# Nanobody design review: RibT

The target is RibT, a riboflavin biosynthesis protein from Fructilactobacillus. The site is a largely helical surface where aromatic and charged side chains sit together, bordered by loops and the N-terminal strand.

Target sequence: MLYKYRPEHEKVILGILTLTRRTEQVHYLPEELAWYADSKKRALYLWKDQFDNWAGVIGVEVTHHCLLVRKIILTPDAETYFNVFRILDNIRELYPNQPVIGTLQNQEVITRWERTTNE

Starting nanobody: EVQLVESGGGLVQAGESLRLSCAASGSTFGIDLWGWYRQPPGKQREGVAAITNNGMTSYAESVKGRFAISKANAKNTVYLQMNSLRPEDTAVYYCKVEKKMGAYWGQGTQVTVSS

This is the structural model for those sequences.
């Protein structure tokens, strides 16, 4: 399930970034949290997997025409198509009137997700 | 409101099989995830298996290859086939479903595996 980021989740994000070896993102975490908070068009989510573990960080931005998925960070044990597709299904339900698009780095998995949900 | 009723628990010997069932009733429209959890004696509840409405499955590492989750959509029922049972599988097994507006839990069924 997706949970909108709250300040009490900062240790959870730190733990996820550490497990994924994103040491530069750990270093700049305060600036990144501030950047997501600086606009109502941006939101940061945490992901609890189907086993109730904190396993992901998802960043989104509402654009004029689309919902941009800026990041999907999963812990190594949770880095599966099952989890990514559940996350994207939940994102679409939160933003039902906007097509979901990705960055250059994550658009391939979003395209794959769209094909699977259209089957 | 969704109501969940688990059945199929019991006492078995190590190496035997059991099949758990969970029947959903009430406002079942919009359920998108069915899951099984277990709580071993004196331990925290842990996830076992999950299935989505399009049939994608996920398993805890400790049960892969021994347990199988399946779903009968026409019956609003999810099953857990538990093969090659071990004493460490002894737990209360809970059914869970997820909808957009929350999660719902069953009352649990006891599974006891003796050596």
């Amino acid at each position: 399930m997706l949970y909108k980021y709250r300040p009490e989740h900062e240790k959870v994000i730190l733990g996820i970034l550490t497990l994924t070896r994103r040491t530069e993102q750990v270093h700049y975490l305060p600036e990144e949290l501030a950047w997501y908070a600086d606009s109502k068009k941006r939101a940061l989510y945490l992901w609890k997997d189907q086993f109730d573990n904190w396993a992901g960080v998802i960043g989104v931005e509402v654009t004029h025409h689309c919902l941009l998925v800026r990041k999907i960070i999963l812990t190594p044990d949770a880095e599966t198509y099952f989890n990514v597709f559940r996350i994207l299904d939940n994102i679409r339900e939160l933003y039902p009137n906007q097509p979901v698009i990705g960055t250059l780095q994550n658009q391939e998995v979003i395209t794959r997700w769209e094909r699977t949900t259209n089957e | 409101e969704v109501q969940l009723v688990e059945s199929g628990g019991g006492l078995v010997q190590a190496g035997e099989s059991l099949r758990l069932s969970c029947a959903a009733s009430g406002s079942t429209f919009g359920i998108d995830l069915w899951g099984w959890y277990r709580q071993p004696p004196g331990k925290q509840r842990e996830g076992v298996a999950a299935i989505t409405n399009n049939g994608m499955t996920s398993y805890a590492e400790s049960v892969k290859g021994r347990f199988a989750i399946s779903k009968a959509n026409a019956k609003n029922t999810v099953y857990l086939q538990m093969n090659s049972l071990r004493p460490e599988d002894t737990a209360v097994y809970y059914c869970k479903v997820e909808k957009k507006m929350g999660a719902y839990w069953g009352q649990g069924t006891q599974v006891t595996v003796s050596s």

All structures and outcomes here are computed, not measured. Numbering runs sequentially along each chain, not by an antibody scheme. Each mutant is built on the baseline, the best design so far. Mutated residues belong to the binder and their contact partners to RibT.

## 1. L33F+M101Q

Leu33 in CDR1 rests against RibT's Arg86, while Met101 in CDR3 has no steady partner. The pair makes for a worse predicted binder. No reliable pose emerges, so contacts cannot explain the loss.

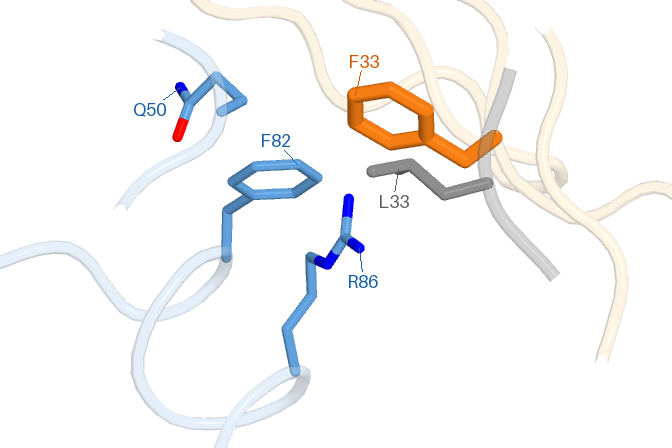
L33F near target Gln50, Phe82 and Arg86, with the old side chain gray, the new one orange and target residues blue. These views use one predicted model apiece and draw its polar contacts as dashes; the description keeps to bonds found in a majority of the models.

## 2. L33F+S58Y+Y59N

Leu33 meets Arg86. In CDR2, Ser58 hydrogen-bonds to Gln50 and lies against Phe82, and Tyr59 grazes Phe51. Predicted binding weakens relative to the baseline. The pose is uncertain, though tyrosine may crowd the serine's space.

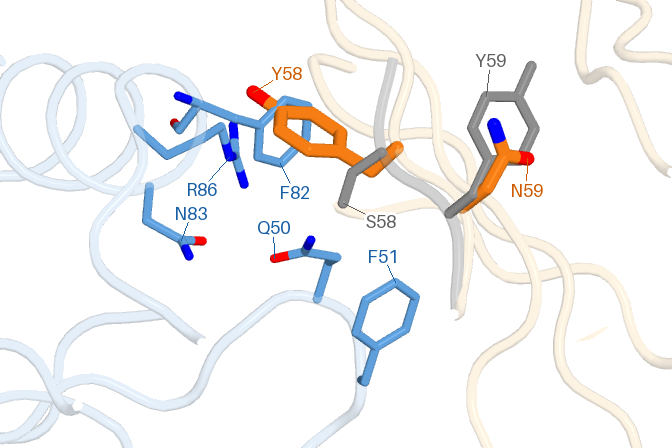
S58Y+Y59N laid onto the baseline pose, near target Gln50, Phe51 and Phe82.

## 3. S58A+K100Y

Ser58 bonds to Gln50, and Lys100 in CDR3 leans on Glu93. The computed change in binding is a decrease, with no dependable pose. Alanine lacks serine's hydrogen-bonding hydroxyl, which may contribute.

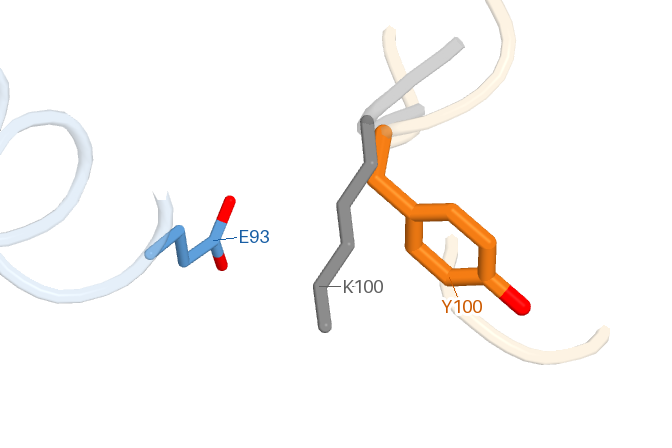
K100Y laid onto the baseline pose, beside target Glu93.

## 4. F29S+S58A+M101W+G102D

Phe29 in CDR1 and Met101 have no consistent partners, Gly102 brushes Met1, and Ser58 engages Gln50 and Phe82. This mutant is a weaker predicted binder. Its placement is unresolved, and the missing hydroxyl is just one possible cause.

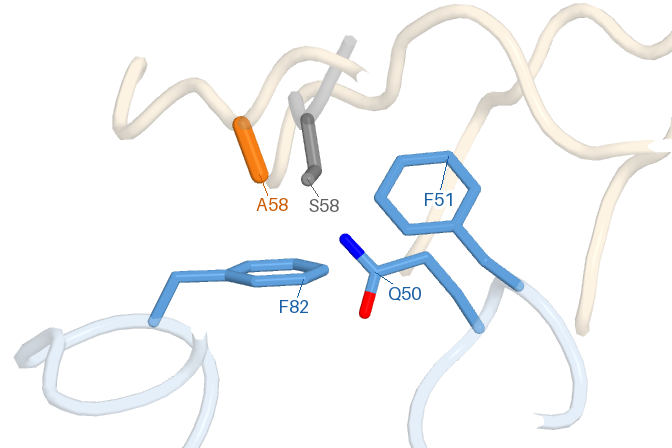
S58A near target Gln50, Phe51 and Phe82.

## 5. T52S+M56Q+K100E

Thr52 and Met56 in CDR2 cover Phe82, Met56 also reaches Phe85, and Lys100 meets Glu93. The modelled hold on RibT is weaker, and no clear pose forms. Plausibly, the more polar side chains suit the aromatic patch poorly, or the new glutamate repels Glu93.

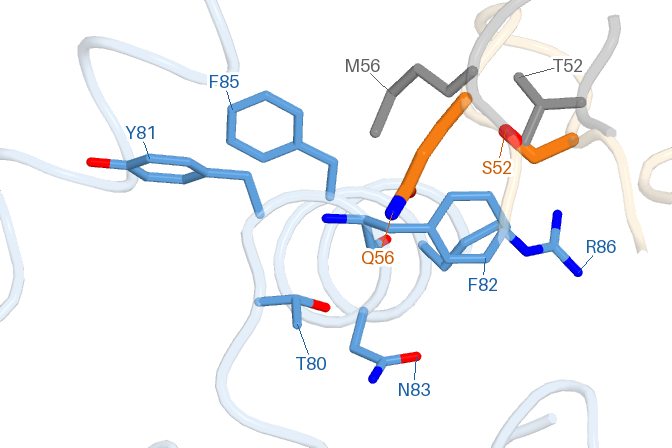
T52S+M56Q laid onto the baseline pose, near target Tyr81, Phe82 and Phe85.

## 6. L33Y+M56I+Y59L

Leu33 contacts Arg86, Met56 spans Phe82 and Phe85, and Tyr59 skims Phe51. These mutations yield a worse predicted binder without a trustworthy pose. Branched isoleucine may follow the rings less easily than flexible methionine.

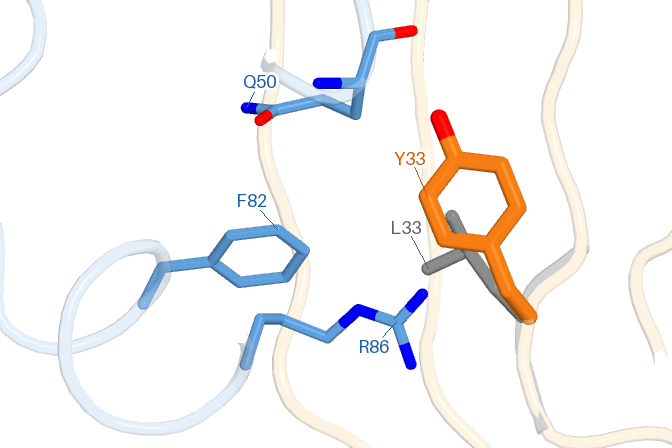
L33Y laid onto the baseline pose, near target Gln50, Phe82 and Arg86.

## 7. L33N+T52V+M56S+S58F

Together, the four original residues cover RibT's Gln50, Phe82, Phe85 and Arg86. Computed binding falls below the baseline. The binder cannot be placed reliably, perhaps because it gives up nonpolar surface and a hydrogen bond at once.

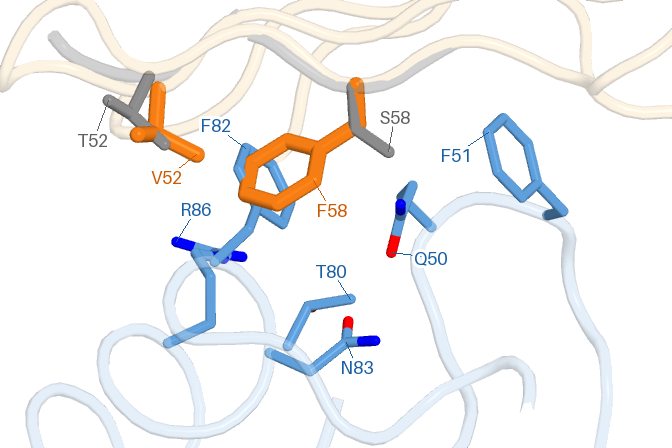
T52V+S58F laid onto the baseline pose, near target Gln50, Phe82 and Arg86.

## 8. A50M+S58Y+Y59M+G102L

Ala50 and Ser58 in CDR2 sit against Gln50, while Tyr59 and Gly102 lightly touch Phe51 and Met1, respectively. The prediction is a drop in binding, with the pose in doubt. Added bulk near Gln50 may not fit.

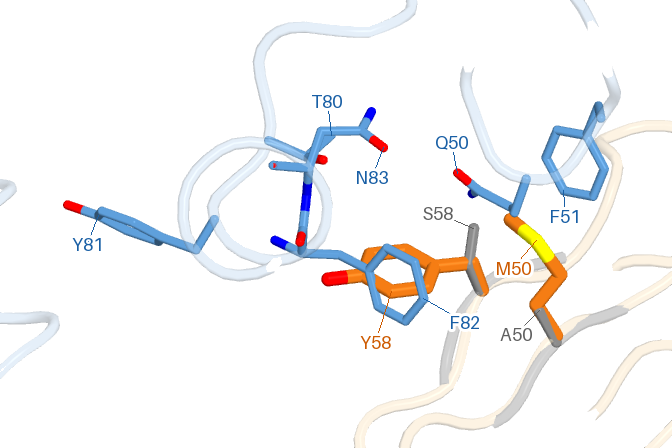
A50M+S58Y laid onto the baseline pose, near target Gln50, Phe51 and Phe82.

## 9. T52M+M101Q+G102W

Thr52 rests on Phe82, Met101 lacks a steady partner, and Gly102 grazes Met1. This mutant is a far stronger predicted binder and becomes the baseline.

Met52 reaches Phe82, Phe85 and Arg86. Gln101 lies against Met1 and Asn90 and hydrogen-bonds to Asn90 and the Leu2 backbone, while Trp102 only brushes Met1. Elsewhere, the binder's Leu33 gains Phe82 and its Met56 gains Tyr81, though its Tyr37 loses Phe51 and its Asp32 nears the like-charged Asp89. Glutamine's amide probably anchors CDR3 as methionine cannot, but its effect is not isolated, and it also appears in the weaker mutant 1.

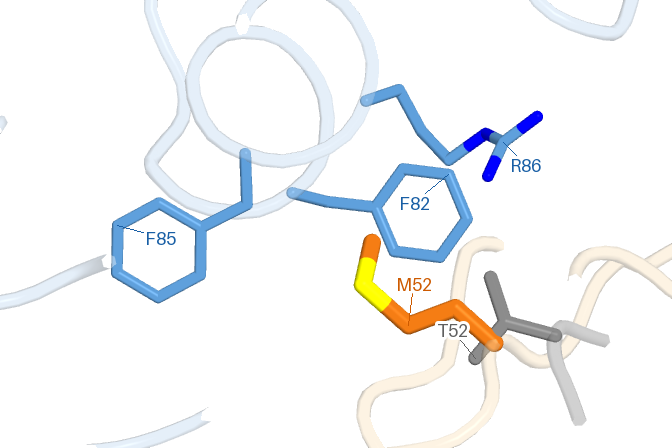
T52M near target Phe82, Phe85 and Arg86.

## 10. N54S+Y59F+K96R+K100E

All four residues make marginal contacts: Asn54 in CDR2 with Phe85 and Thr116, Tyr59 with Phe51, Lys96 in CDR3 with Gln50, and Lys100 with Glu93. The predicted hold is far weaker, with no convincing pose. Such light contacts do not explain so large a loss.

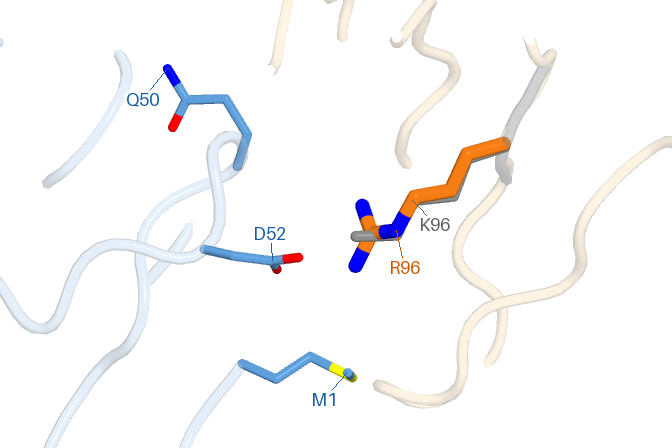
K96R laid onto the baseline pose, near target Met1, Gln50 and Asp52.

## 11. D32V+T57E+S58I+A103F

Asp32 in CDR1 makes a salt bridge and a backbone hydrogen bond with Arg86, close to acidic Asp89 and Glu93. Ser58 bonds to Gln50, Thr57 skims Phe82, and Ala103 skims Met1. The set makes for a far worse predicted binder. No pose is dependable, but losing serine's hydroxyl may contribute.

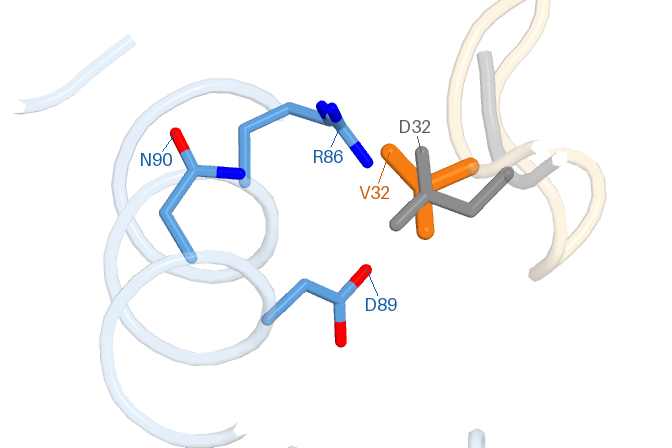
D32V laid onto the baseline pose, near target Arg86, Asp89 and Asn90.

## 12. M56Y+S58R+Q101S

Met56 covers Tyr81, Phe82 and Phe85, Ser58 bonds to Gln50, and Gln101 bonds to Leu2 and Asn90. Predicted binding weakens sharply, and the pose is unresolved. Disturbing three well-engaged positions together is a likely reason.

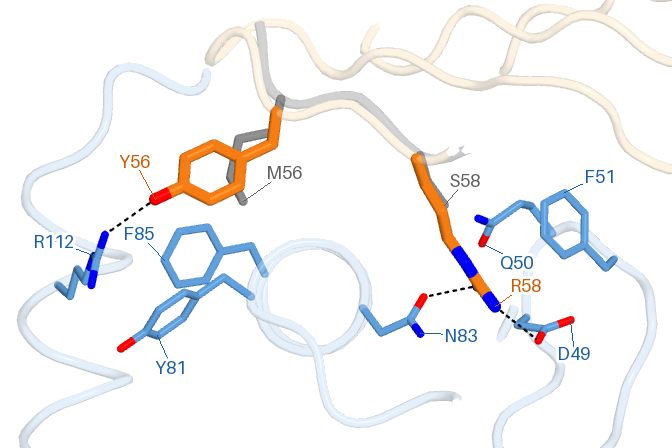
M56Y+S58R near target Gln50, Phe51, Tyr81 and Phe85.

## 13. N54D+E98D+W102F

Glu98 in CDR3 touches Met1 and forms a salt bridge with Arg86. Asn54 grazes Phe85 and Thr116, and Trp102 grazes Met1. The computed change in binding is a decrease.

The nanobody sits differently: Asp54 pairs with Arg112, Asp98 meets Thr80 and bonds to the Tyr81 backbone, and Phe102 rests on Phe51. The shorter acid at 98 may struggle to reach Arg86, while an acid at 54 may favor the other arrangement.

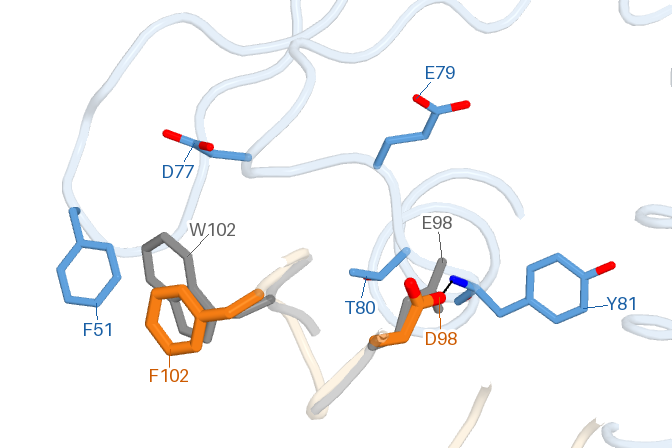
E98D+W102F with the old binder laid onto the new pose, near target Phe51, Thr80 and Tyr81.

## 14. D32G+L33F+M52T+W102Q

Asp32 pairs with Arg86 near Asp89 and Glu93. Leu33 and Met52 both meet Phe82 and Arg86, Met52 also touches Phe85, and Trp102 brushes Met1. This mutant is a stronger predicted binder, and all four mutations carry forward.

Gly32 keeps the backbone bond to Arg86, shedding both the salt bridge and the like-charge pairings. Phe33 adds contact with Gln50, which the binder's Ala50 loses. The restored Thr52 meets Phe82 and Arg86, and Gln102 remains marginal. Less repulsion and broader packing may explain the gain. L33F also appears in the weaker mutants 1 and 2, so any benefit seems to depend on context.

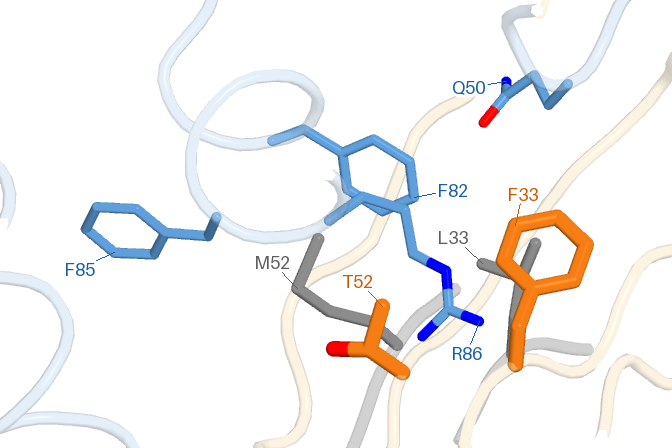
L33F+M52T near target Gln50, Phe82, Phe85 and Arg86.

## 15. N54R+K100R

Asn54 now hydrogen-bonds to Thr116, and Lys100 scarcely reaches Glu93. The modelled hold is stronger, making this mutant the baseline.

Arg54 lies on Phe85, forms a salt bridge with Asp89 and bonds to the backbones of Trp113 and Thr116, despite nearby Arg92. The binder's Asn53 gains hydrogen bonds to Asn118 and the Glu119 backbone, and its Ala50 meets Phe82. Arg100 only grazes Glu93, so the contacts suggest that arginine's reach and charge matter more at 54, although neither mutation is tested alone.

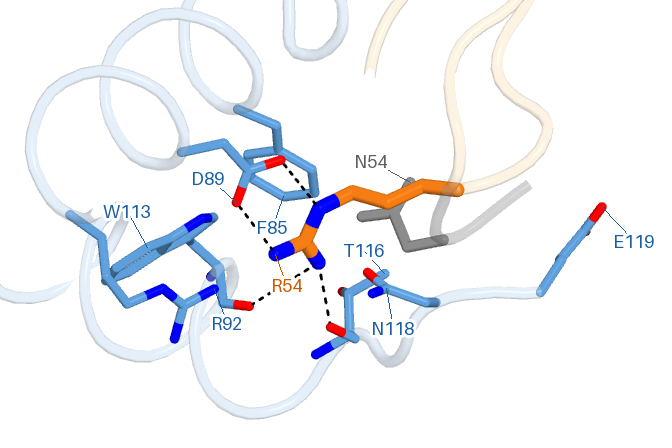
N54R near target Phe85, Asp89, Arg92, Trp113 and Thr116.

## 16. Y59F+Q102E

Tyr59 skims Phe51, and Gln102 skims Met1. The pair leaves predicted binding about the same, so the baseline stays. Both replacements touch just as lightly, which probably explains why these modest changes are tolerated.

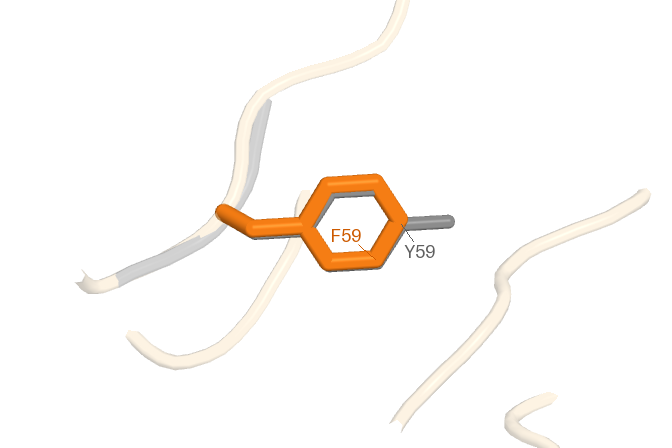
Y59F, with no target residue close enough to be drawn.

## The resulting design

Mutant 15 is the overall best, with a confidently modelled interface and far better predicted binding than the start. It carries D32G+L33F+N54R+K100R+M101Q+G102Q.

Final sequence: EVQLVESGGGLVQAGESLRLSCAASGSTFGIGFWGWYRQPPGKQREGVAAITNRGMTSYAESVKGRFAISKANAKNTVYLQMNSLRPEDTAVYYCKVEKRQQAYWGQGTQVTVSS

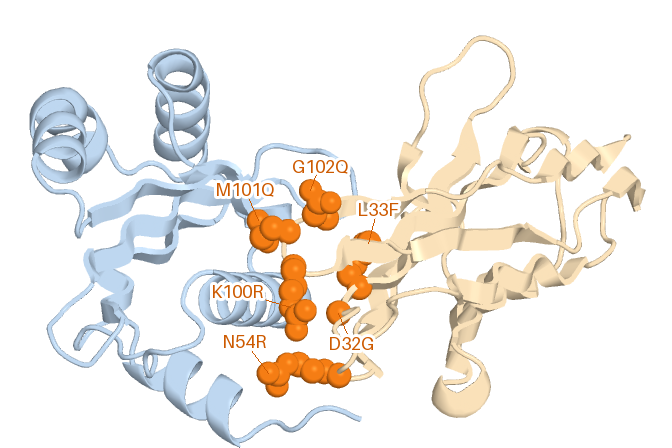
The whole final complex, with RibT pale blue, the binder pale orange and side chains that differ from the start as orange spheres.

## What RibT wants from a binder

The predictions favor covering RibT's Phe82 and its neighbors with an aromatic ring at binder position 33, threonine or methionine at 52, and flexible methionine at 56. Around that core they favor well-matched polar groups on the binder: Arg54 reaching Asp89, Asn53 bonding to the C-terminal loop, Glu98 pairing with Arg86, and Gln101 bonding to the Leu2 backbone. The binder's small Ser58 and framework Tyr37 both hydrogen-bond to RibT's Gln50.

The predictions disfavor every mutant that replaces Ser58 or Met56, shortens Glu98, or puts an acid at 54 or 100. An acid at 32 appears dispensable, and 59 and 102 make little direct contact. Because the mutations all come in groups, these preferences are inferences about combinations rather than established single-residue effects.